# Designing a nanobody against the Homer1 WH1 domain

The target is the WH1 domain of human Homer protein homolog 1: MGEQPIFSTRAHVFQIDPNTKKNWVPTSKHAVTVSYFYDSTRNVYRIISLDGSKAIINSTITPNMTFTKTSQKFGQWADSRANTVYGLGFSSEHHLSKFAEKFQEFKEAA

The starting nanobody, numbered sequentially rather than by an antibody scheme, is: EVQLVESGGGLVQAGGSLRLSCAASGFSVEYSFMGWYRQAPGKQRVVVASIDLIGDTNYANSVKGRFTISRDNAKNTVYLQMNSLKPEDTAVYYCARRNGPNPDEYDSWGQGTQVTVSS

Structure prediction before any mutation:
């Protein structure tokens, strides 16, 4: 795994409540860094976010994933390996759009 | 059980104000995408206002500057403050929660609350 992120942003992290499977719950209490990495050991792109020492996102990008913008500042993607849907709340529409652009770029490189 | 109960509608003269309430049960409105919708007789149900799960709001052009969506997490309630009402605002008003994994779906629609604006 490379030690430098390819791209980083700040966002609030959410996941779908595993009990109801329909509503969002926050995974982070504050905005946290969310980064794209290239994992050279496995030759895959990952989305990683830490809250302190805890990995709250460790998602491998696959060609069948889709990042969906669902409001002006919120977007989501399903991760079948993690059995969840991750959601990100951004401070601006620009930050959301940039993250979505990078998602598509790395999905195509995968 | 998820339920949404709209209230606060009524008859009001043009230029008046109403505040609609949407009391939610079975889930928390905090971190939910909630919307207010309206349906006039013979028309399609259309979005009026929404509040996303980080608190950002959006409005149909026809109501911008006149309507305000808000929520009170302690009361688990979503509001629509409607000011400067016009006869064309006459409709049944509904609130709904967007399904998290499937954002094209909404969980439930109550019976709605009638708003009638007389000229």
């Amino acid at each position: 795994m490379g030690e430098q992120p390819i791209f980083s942003t700040r966002a609030h992290v959410f996941q779908i409540d595993p009990n109801t499977k329909k509503n969002w719950v926050p995974t982070s209490k504050h905005a946290v860094t969310v980064s794209y990495f290239y994992d050279s050991t496995r030759n895959v792109y990952r989305i990683i976010s830490l809250d302190g020492s805890k990995a709250i996102i460790n998602s491998t990008i696959t060609p069948n994933m889709t990042f969906t913008k669902t409001s002006q500042k919120f977007g989501q993607w399903a991760d079948s390996r993690a059995n969840t849907v991750y959601g990100l709340g951004f401070s601006s529409e620009h930050h959301l759009s940039k993250f979505a652009e990078k998602f598509q770029e790395f999905k195509e490189a995968a | 059980e998820v339920q949404l109960v709209e209230s606060g509608g009524g008859l009001v003269q043009a230029g008046g104000s109403l505040r609609l309430s949407c009391a939610a049960s079975g889930f928390s409105v905090e971190y939910s995408f909630m919307g207010w919708y309206r349906q006039a007789p013979g028309k399609q149900r259309v979005v009026v206002a929404s509040i996303d799960l980080i608190g950002d709001t959006n409005y149909a052009n026809s109501v911008k500057g006149r309507f305000t969506i808000s929520r009170d997490n302690a009361k688990n309630t979503v509001y629509l403050q409607m000011n400067s009402l016009k006869p064309e605002d006459t409709a049944v008003y509904y609130c709904a929660r967007r399904n998290g994994p499937n954002p094209d779906e909404y969980d439930s629609w109550g019976q709605g609350t009638q708003v009638t604006v007389s000229s």

Every structure and effect on binding described here is computed rather than measured, reflecting how a structure prediction model judges the interface.

## CDR2 and the surrounding loops

The first variant makes the change D52N in the binder's CDR2, where D52 rests against target S71 and hydrogen-bonds to it. Predicted binding is greatly reduced, and the starting design remains the current lead. The model can no longer place the binder reliably. Asparagine is close to aspartate in size, so the charge or hydrogen-bonding pattern of the carboxylate probably matters.

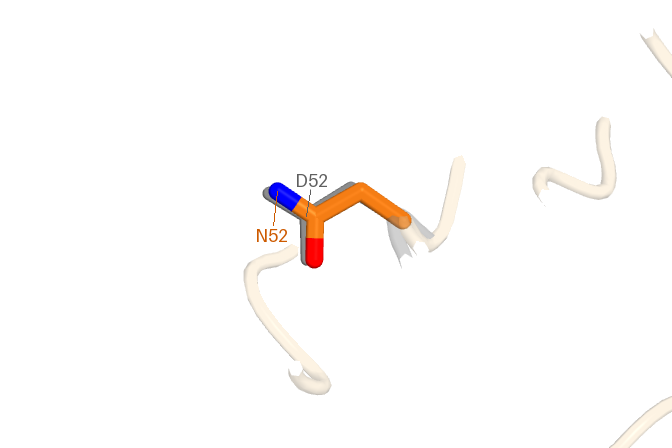
D52N is shown with the old binder laid onto the new pose, the old side chain gray and the new one orange; target residues, blue in close-ups, are too distant to appear. Dashes in these pictures mark polar contacts in a single prediction; the description keeps to bonds found in a majority of the models.

In F33T/L53P/N58E/P101L, binder L53 starts against target F14, W24 and F74, and binder P101 against target I16, K21 and K22. Binder F33 only grazes target T70 and S71, as N58 does target Q72. Predicted binding is essentially unchanged, and the changes are not kept. P53 retains the aromatic contacts, while E58 meets target S71 and Q72 and hydrogen-bonds to the Q72 backbone. Binder Y31 gains packing and a backbone hydrogen bond with target W24, and binder D52 reaches target F74. However, L101 keeps only target K21, and T33 just brushes target W24, so gains and losses may cancel.

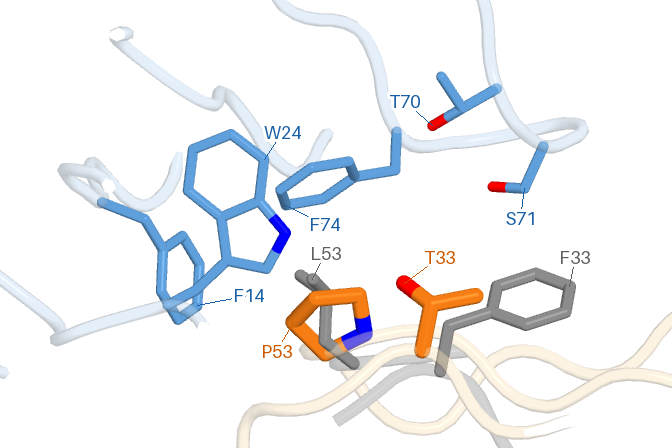
L53P and F33T are shown with target F14, W24, T70, S71 and F74.

Y31V/L53I/R97E/P101Q again replaces L53 and P101, along with Y31, which lies against target F14 and P26, and R97, which skims target K22 and N23. The variant comes out far behind in the prediction, with no dependable binding mode. Altered hydrophobic packing or the charge reversal could be responsible, but their effects cannot be separated.

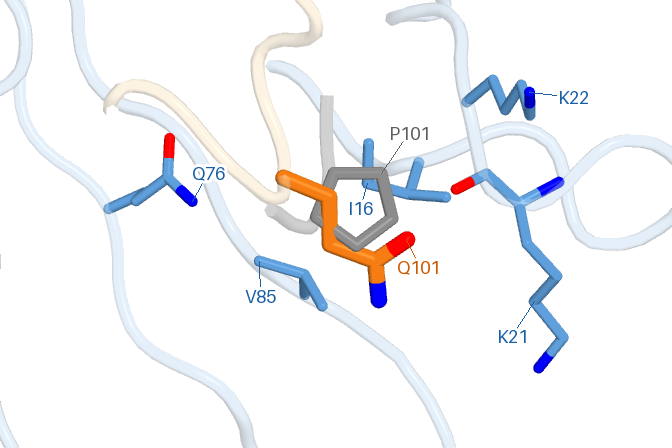
P101Q is shown with target I16, K21, K22, Q76 and V85.

L53F/I54A/R98S/P103I alters L53 and its neighbour I54, which contacts target F14, K73 and G89. In CDR3, R98 hydrogen-bonds to the backbone of target T70, and P103 leans on the same residue. The result is a large predicted loss, leaving the pose uncertain. Crowding at binder position 53, reduced packing at 54 and removal of the arginine's hydrogen bond are all plausible causes.

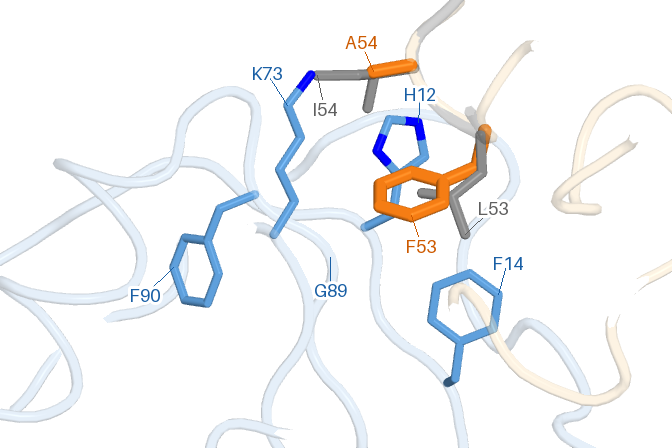
L53F and I54A are shown with target H12, F14, K73, G89 and F90, with the old binder laid onto the new pose.

## The target's lysines and the surface around G89

N99E changes a CDR3 asparagine that makes only glancing contact with target K22. It is predicted to impair binding severely, and no trustworthy complex emerges. The contacts do not explain this, since an acid near a lysine might have been expected to help.

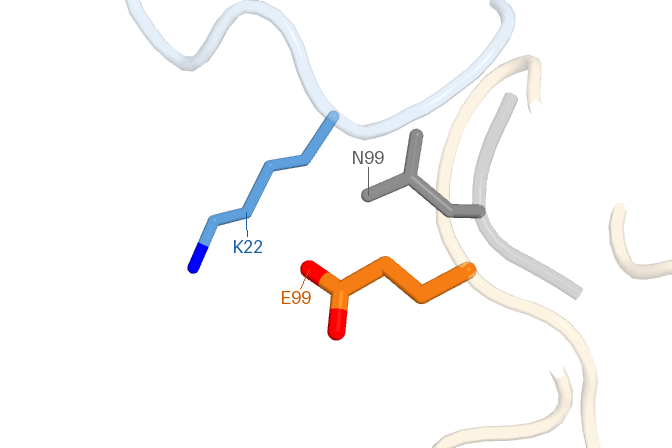
N99E is shown beside target K22.

I54F puts an aromatic ring where the binder's isoleucine meets target F14, K73 and G89. It underperforms heavily in silico and lacks a well-defined pose. Packing against a glycine means approaching the target's backbone closely, which may leave too little room for phenylalanine.

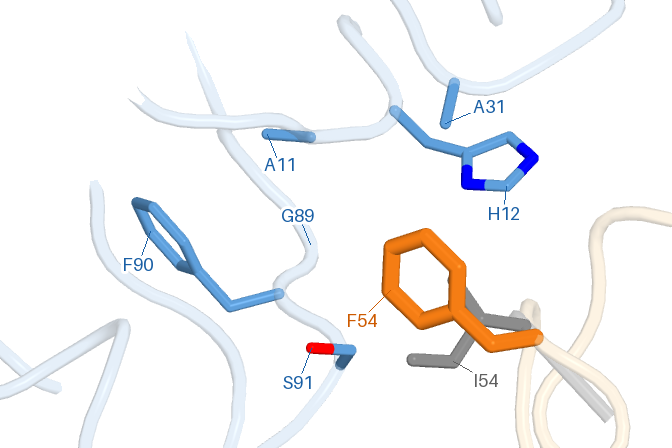
I54F is shown with target A11, H12, A31, G89, F90 and S91, with the old binder laid onto the new pose.

Y31Q/L53I/D56I/D107E replaces Y31 and L53, both against the target's aromatic residues, together with D56 and D107, which form salt bridges to target K73 and K22 respectively. Predicted binding is sharply reduced, and the docking becomes unreliable. Losing the tyrosine ring and the charge facing target K73 may both contribute, though neither is isolated.

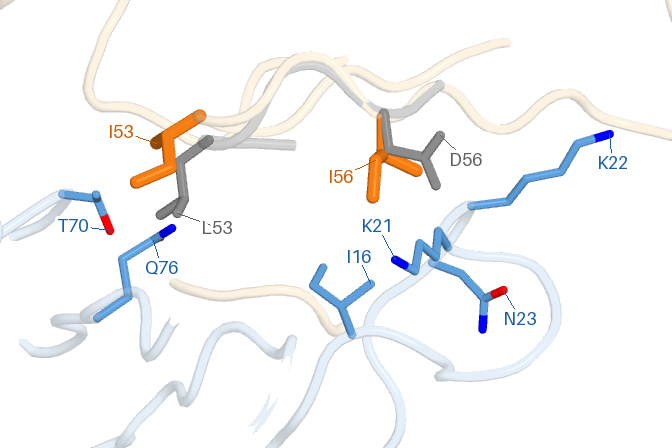
D56I and L53I are shown with target I16, K21, K22, N23, T70 and Q76, with the old binder laid onto the new pose.

I54V shortens by one carbon the binder side chain that touches target F14, K73 and G89. It is predicted to improve binding and becomes the current lead. Valine keeps target K73 and G89 but gives up F14, while binder D107 gains packing against target K22. The local contacts do not explain the gain; the binder as a whole may settle a little differently in this sequence context.

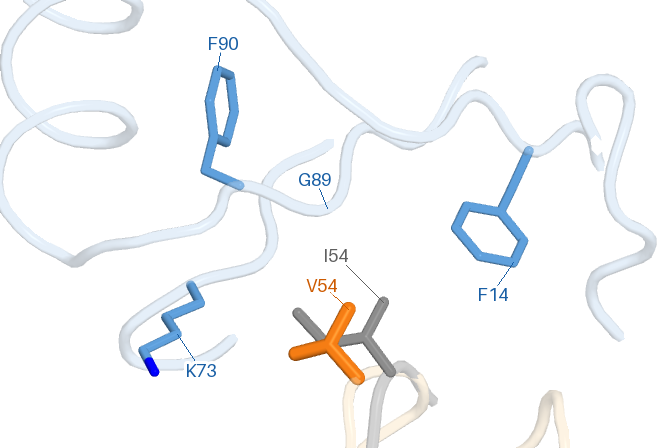
I54V is shown with target F14, K73, G89 and F90.

## CDR3 and the loop around target Q72

L53P/N58E/G100A/P101R changes L53 on the target's aromatic patch and N58, which has no stable target contact. In CDR3, G100 makes a backbone-to-backbone hydrogen bond with target K22, P101 lies against target I16, K21 and K22, and both binder backbones bond to target Q76. The variant comes out slightly ahead in the prediction, so these changes join V54 in the current lead.

P53 preserves the aromatic packing, and E58 again meets target S71 and Q72, bonding to the Q72 backbone. A100 keeps glycine's hydrogen bonds and adds packing against target I16, K22, N23 and W24. R101 touches target I16 and V85 but brings its positive charge near target K21. Elsewhere, binder F33 settles onto target T70 and S71, and binder V54 reaches target F14. The added packing may narrowly outweigh the repulsion, but no single change can take the credit.

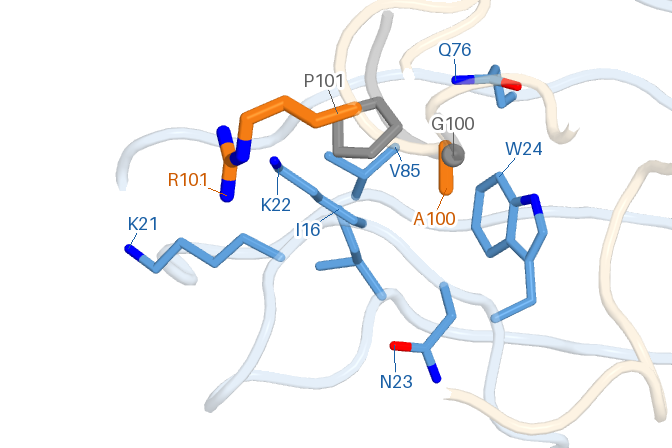
G100A and P101R are shown with target I16, K21, K22, N23, W24, Q76 and V85.

D52N/E58K/R98S/P103I changes residues along one target loop: binder D52 bonds to its S71, E58 and R98 bond to its backbone at Q72 and T70, and P103 rests on its T70. A large predicted loss follows, with no reliable placement of the binder. D52N was damaging alone and might suffice here, although the other changes could also loosen the hold on this loop.

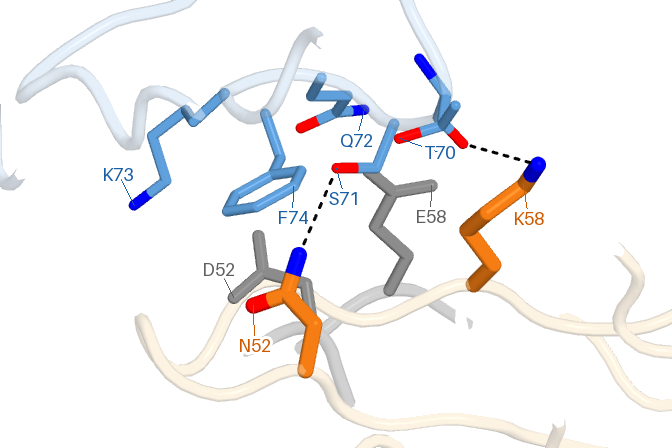
E58K and D52N are shown with target T70, S71, Q72, K73 and F74.

Y31I/E58S/R98S/R101W replaces the same backbone-bonding E58 and R98, plus Y31 on target F14 and P26, and R101 on target I16 and V85. It falls far behind the current lead in the prediction, and its pose is uncertain. Serine is probably too short to preserve either hydrogen bond. Every variant containing R98S fares poorly, but always alongside other changes.

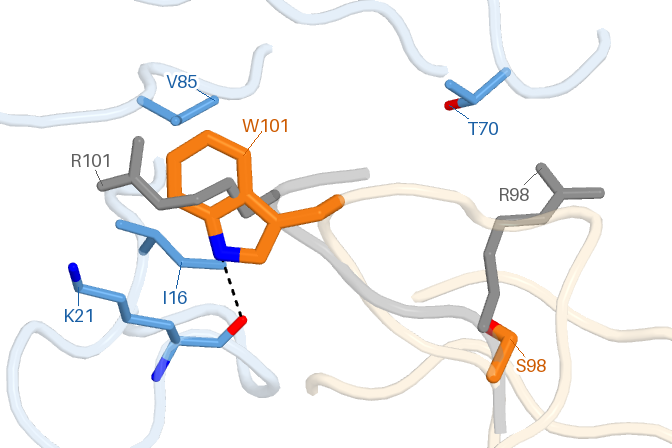
R101W and R98S are shown with target I16, K21, T70 and V85.

## Around target F14 and W24

Y31V alone replaces the CDR1 tyrosine lying against target F14 and P26. Predicted binding is probably reduced, and the change is not kept. Valine still touches both residues and also reaches target W24, so the contacts offer no clear explanation. A broad ring may cover this surface better than a short, branched side chain.

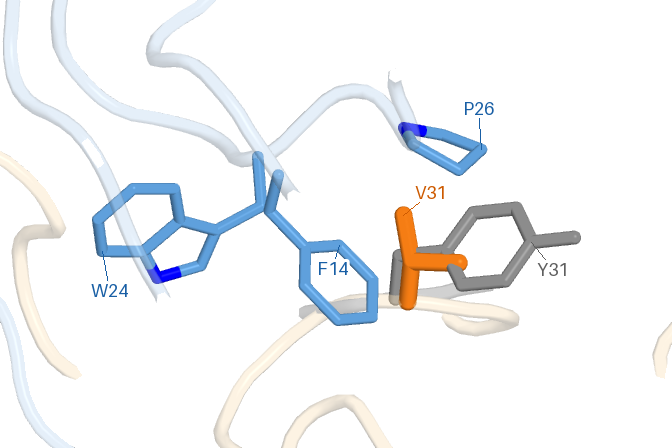
Y31V is shown with target F14, W24 and P26.

V54I restores the binder's original isoleucine where valine now contacts target F14 and G89. It outperforms the current lead in silico and replaces it. Isoleucine has the same partners, while binder A100 loses its packing against target K22, so the contacts do not account for the gain. Since the opposite change helped earlier, the preferred size seems to depend on the rest of the binder, perhaps on the adjacent P53.

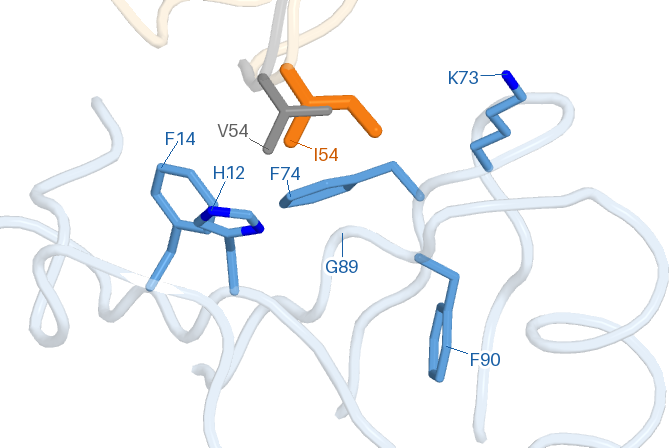
V54I is shown with target H12, F14, K73, F74, G89 and F90.

D52Y/R97Q/A100E/D107Q replaces D52, the partner of target S71, and A100, which sits against target N23 and W24 while its backbone bonds to target K22 and Q76. Binder R97 only grazes target K22 and N23, and binder D107 now just brushes that lysine. The variant is predicted to impair binding greatly, yields no convincing complex and is dropped. Larger side chains at binder positions 52 and 100 may disrupt closely fitted hydrogen bonds.

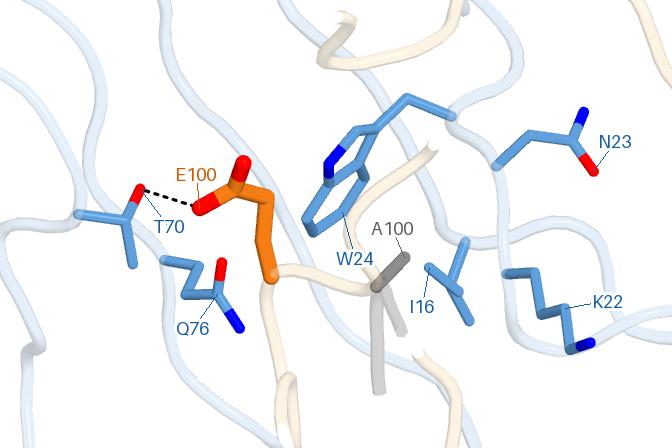
A100E is shown with target I16, K22, N23, W24, T70 and Q76.

## The whole interface

The best design overall carries L53P/N58E/G100A/P101R, with a confidently modelled interface and a large predicted gain over the start: EVQLVESGGGLVQAGGSLRLSCAASGFSVEYSFMGWYRQAPGKQRVVVASIDPIGDTEYANSVKGRFTISRDNAKNTVYLQMNSLKPEDTAVYYCARRNARNPDEYDSWGQGTQVTVSS

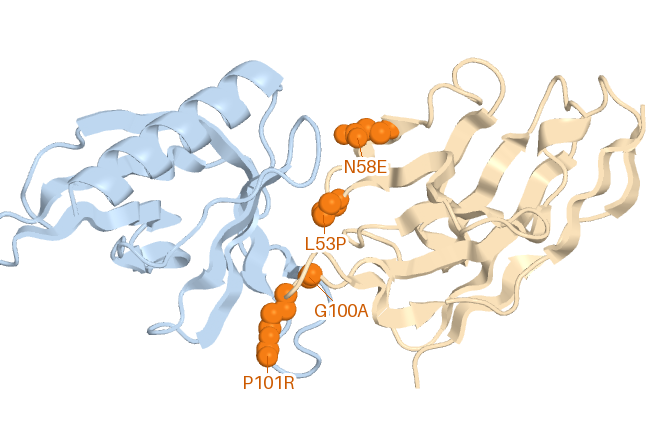
The whole final complex is shown with the target pale blue, the binder pale orange and the side chains that differ from the start as orange spheres.

Along the target's T70–K73 loop, the predictions favor polar partners: binder D52 for S71, D56 for K73, and E58 and R98 for the backbone, with binder F33 and P103 packed alongside. Of these, only D52 is tested alone. Across target F14, W24, P26, F74 and G89, they favor fitted hydrophobic groups: probably tyrosine at binder position 31, proline or leucine at 53, and isoleucine or valine at 54, depending on context. Binder position 100 suits a small residue whose backbone can bond to target K22 and Q76, while 101 appears more permissive.

The predictions argue against neutralizing binder D52, or placing phenylalanine at 54 or glutamate at 99. Less directly, they discourage shortening R98 or enlarging position 100 to glutamate.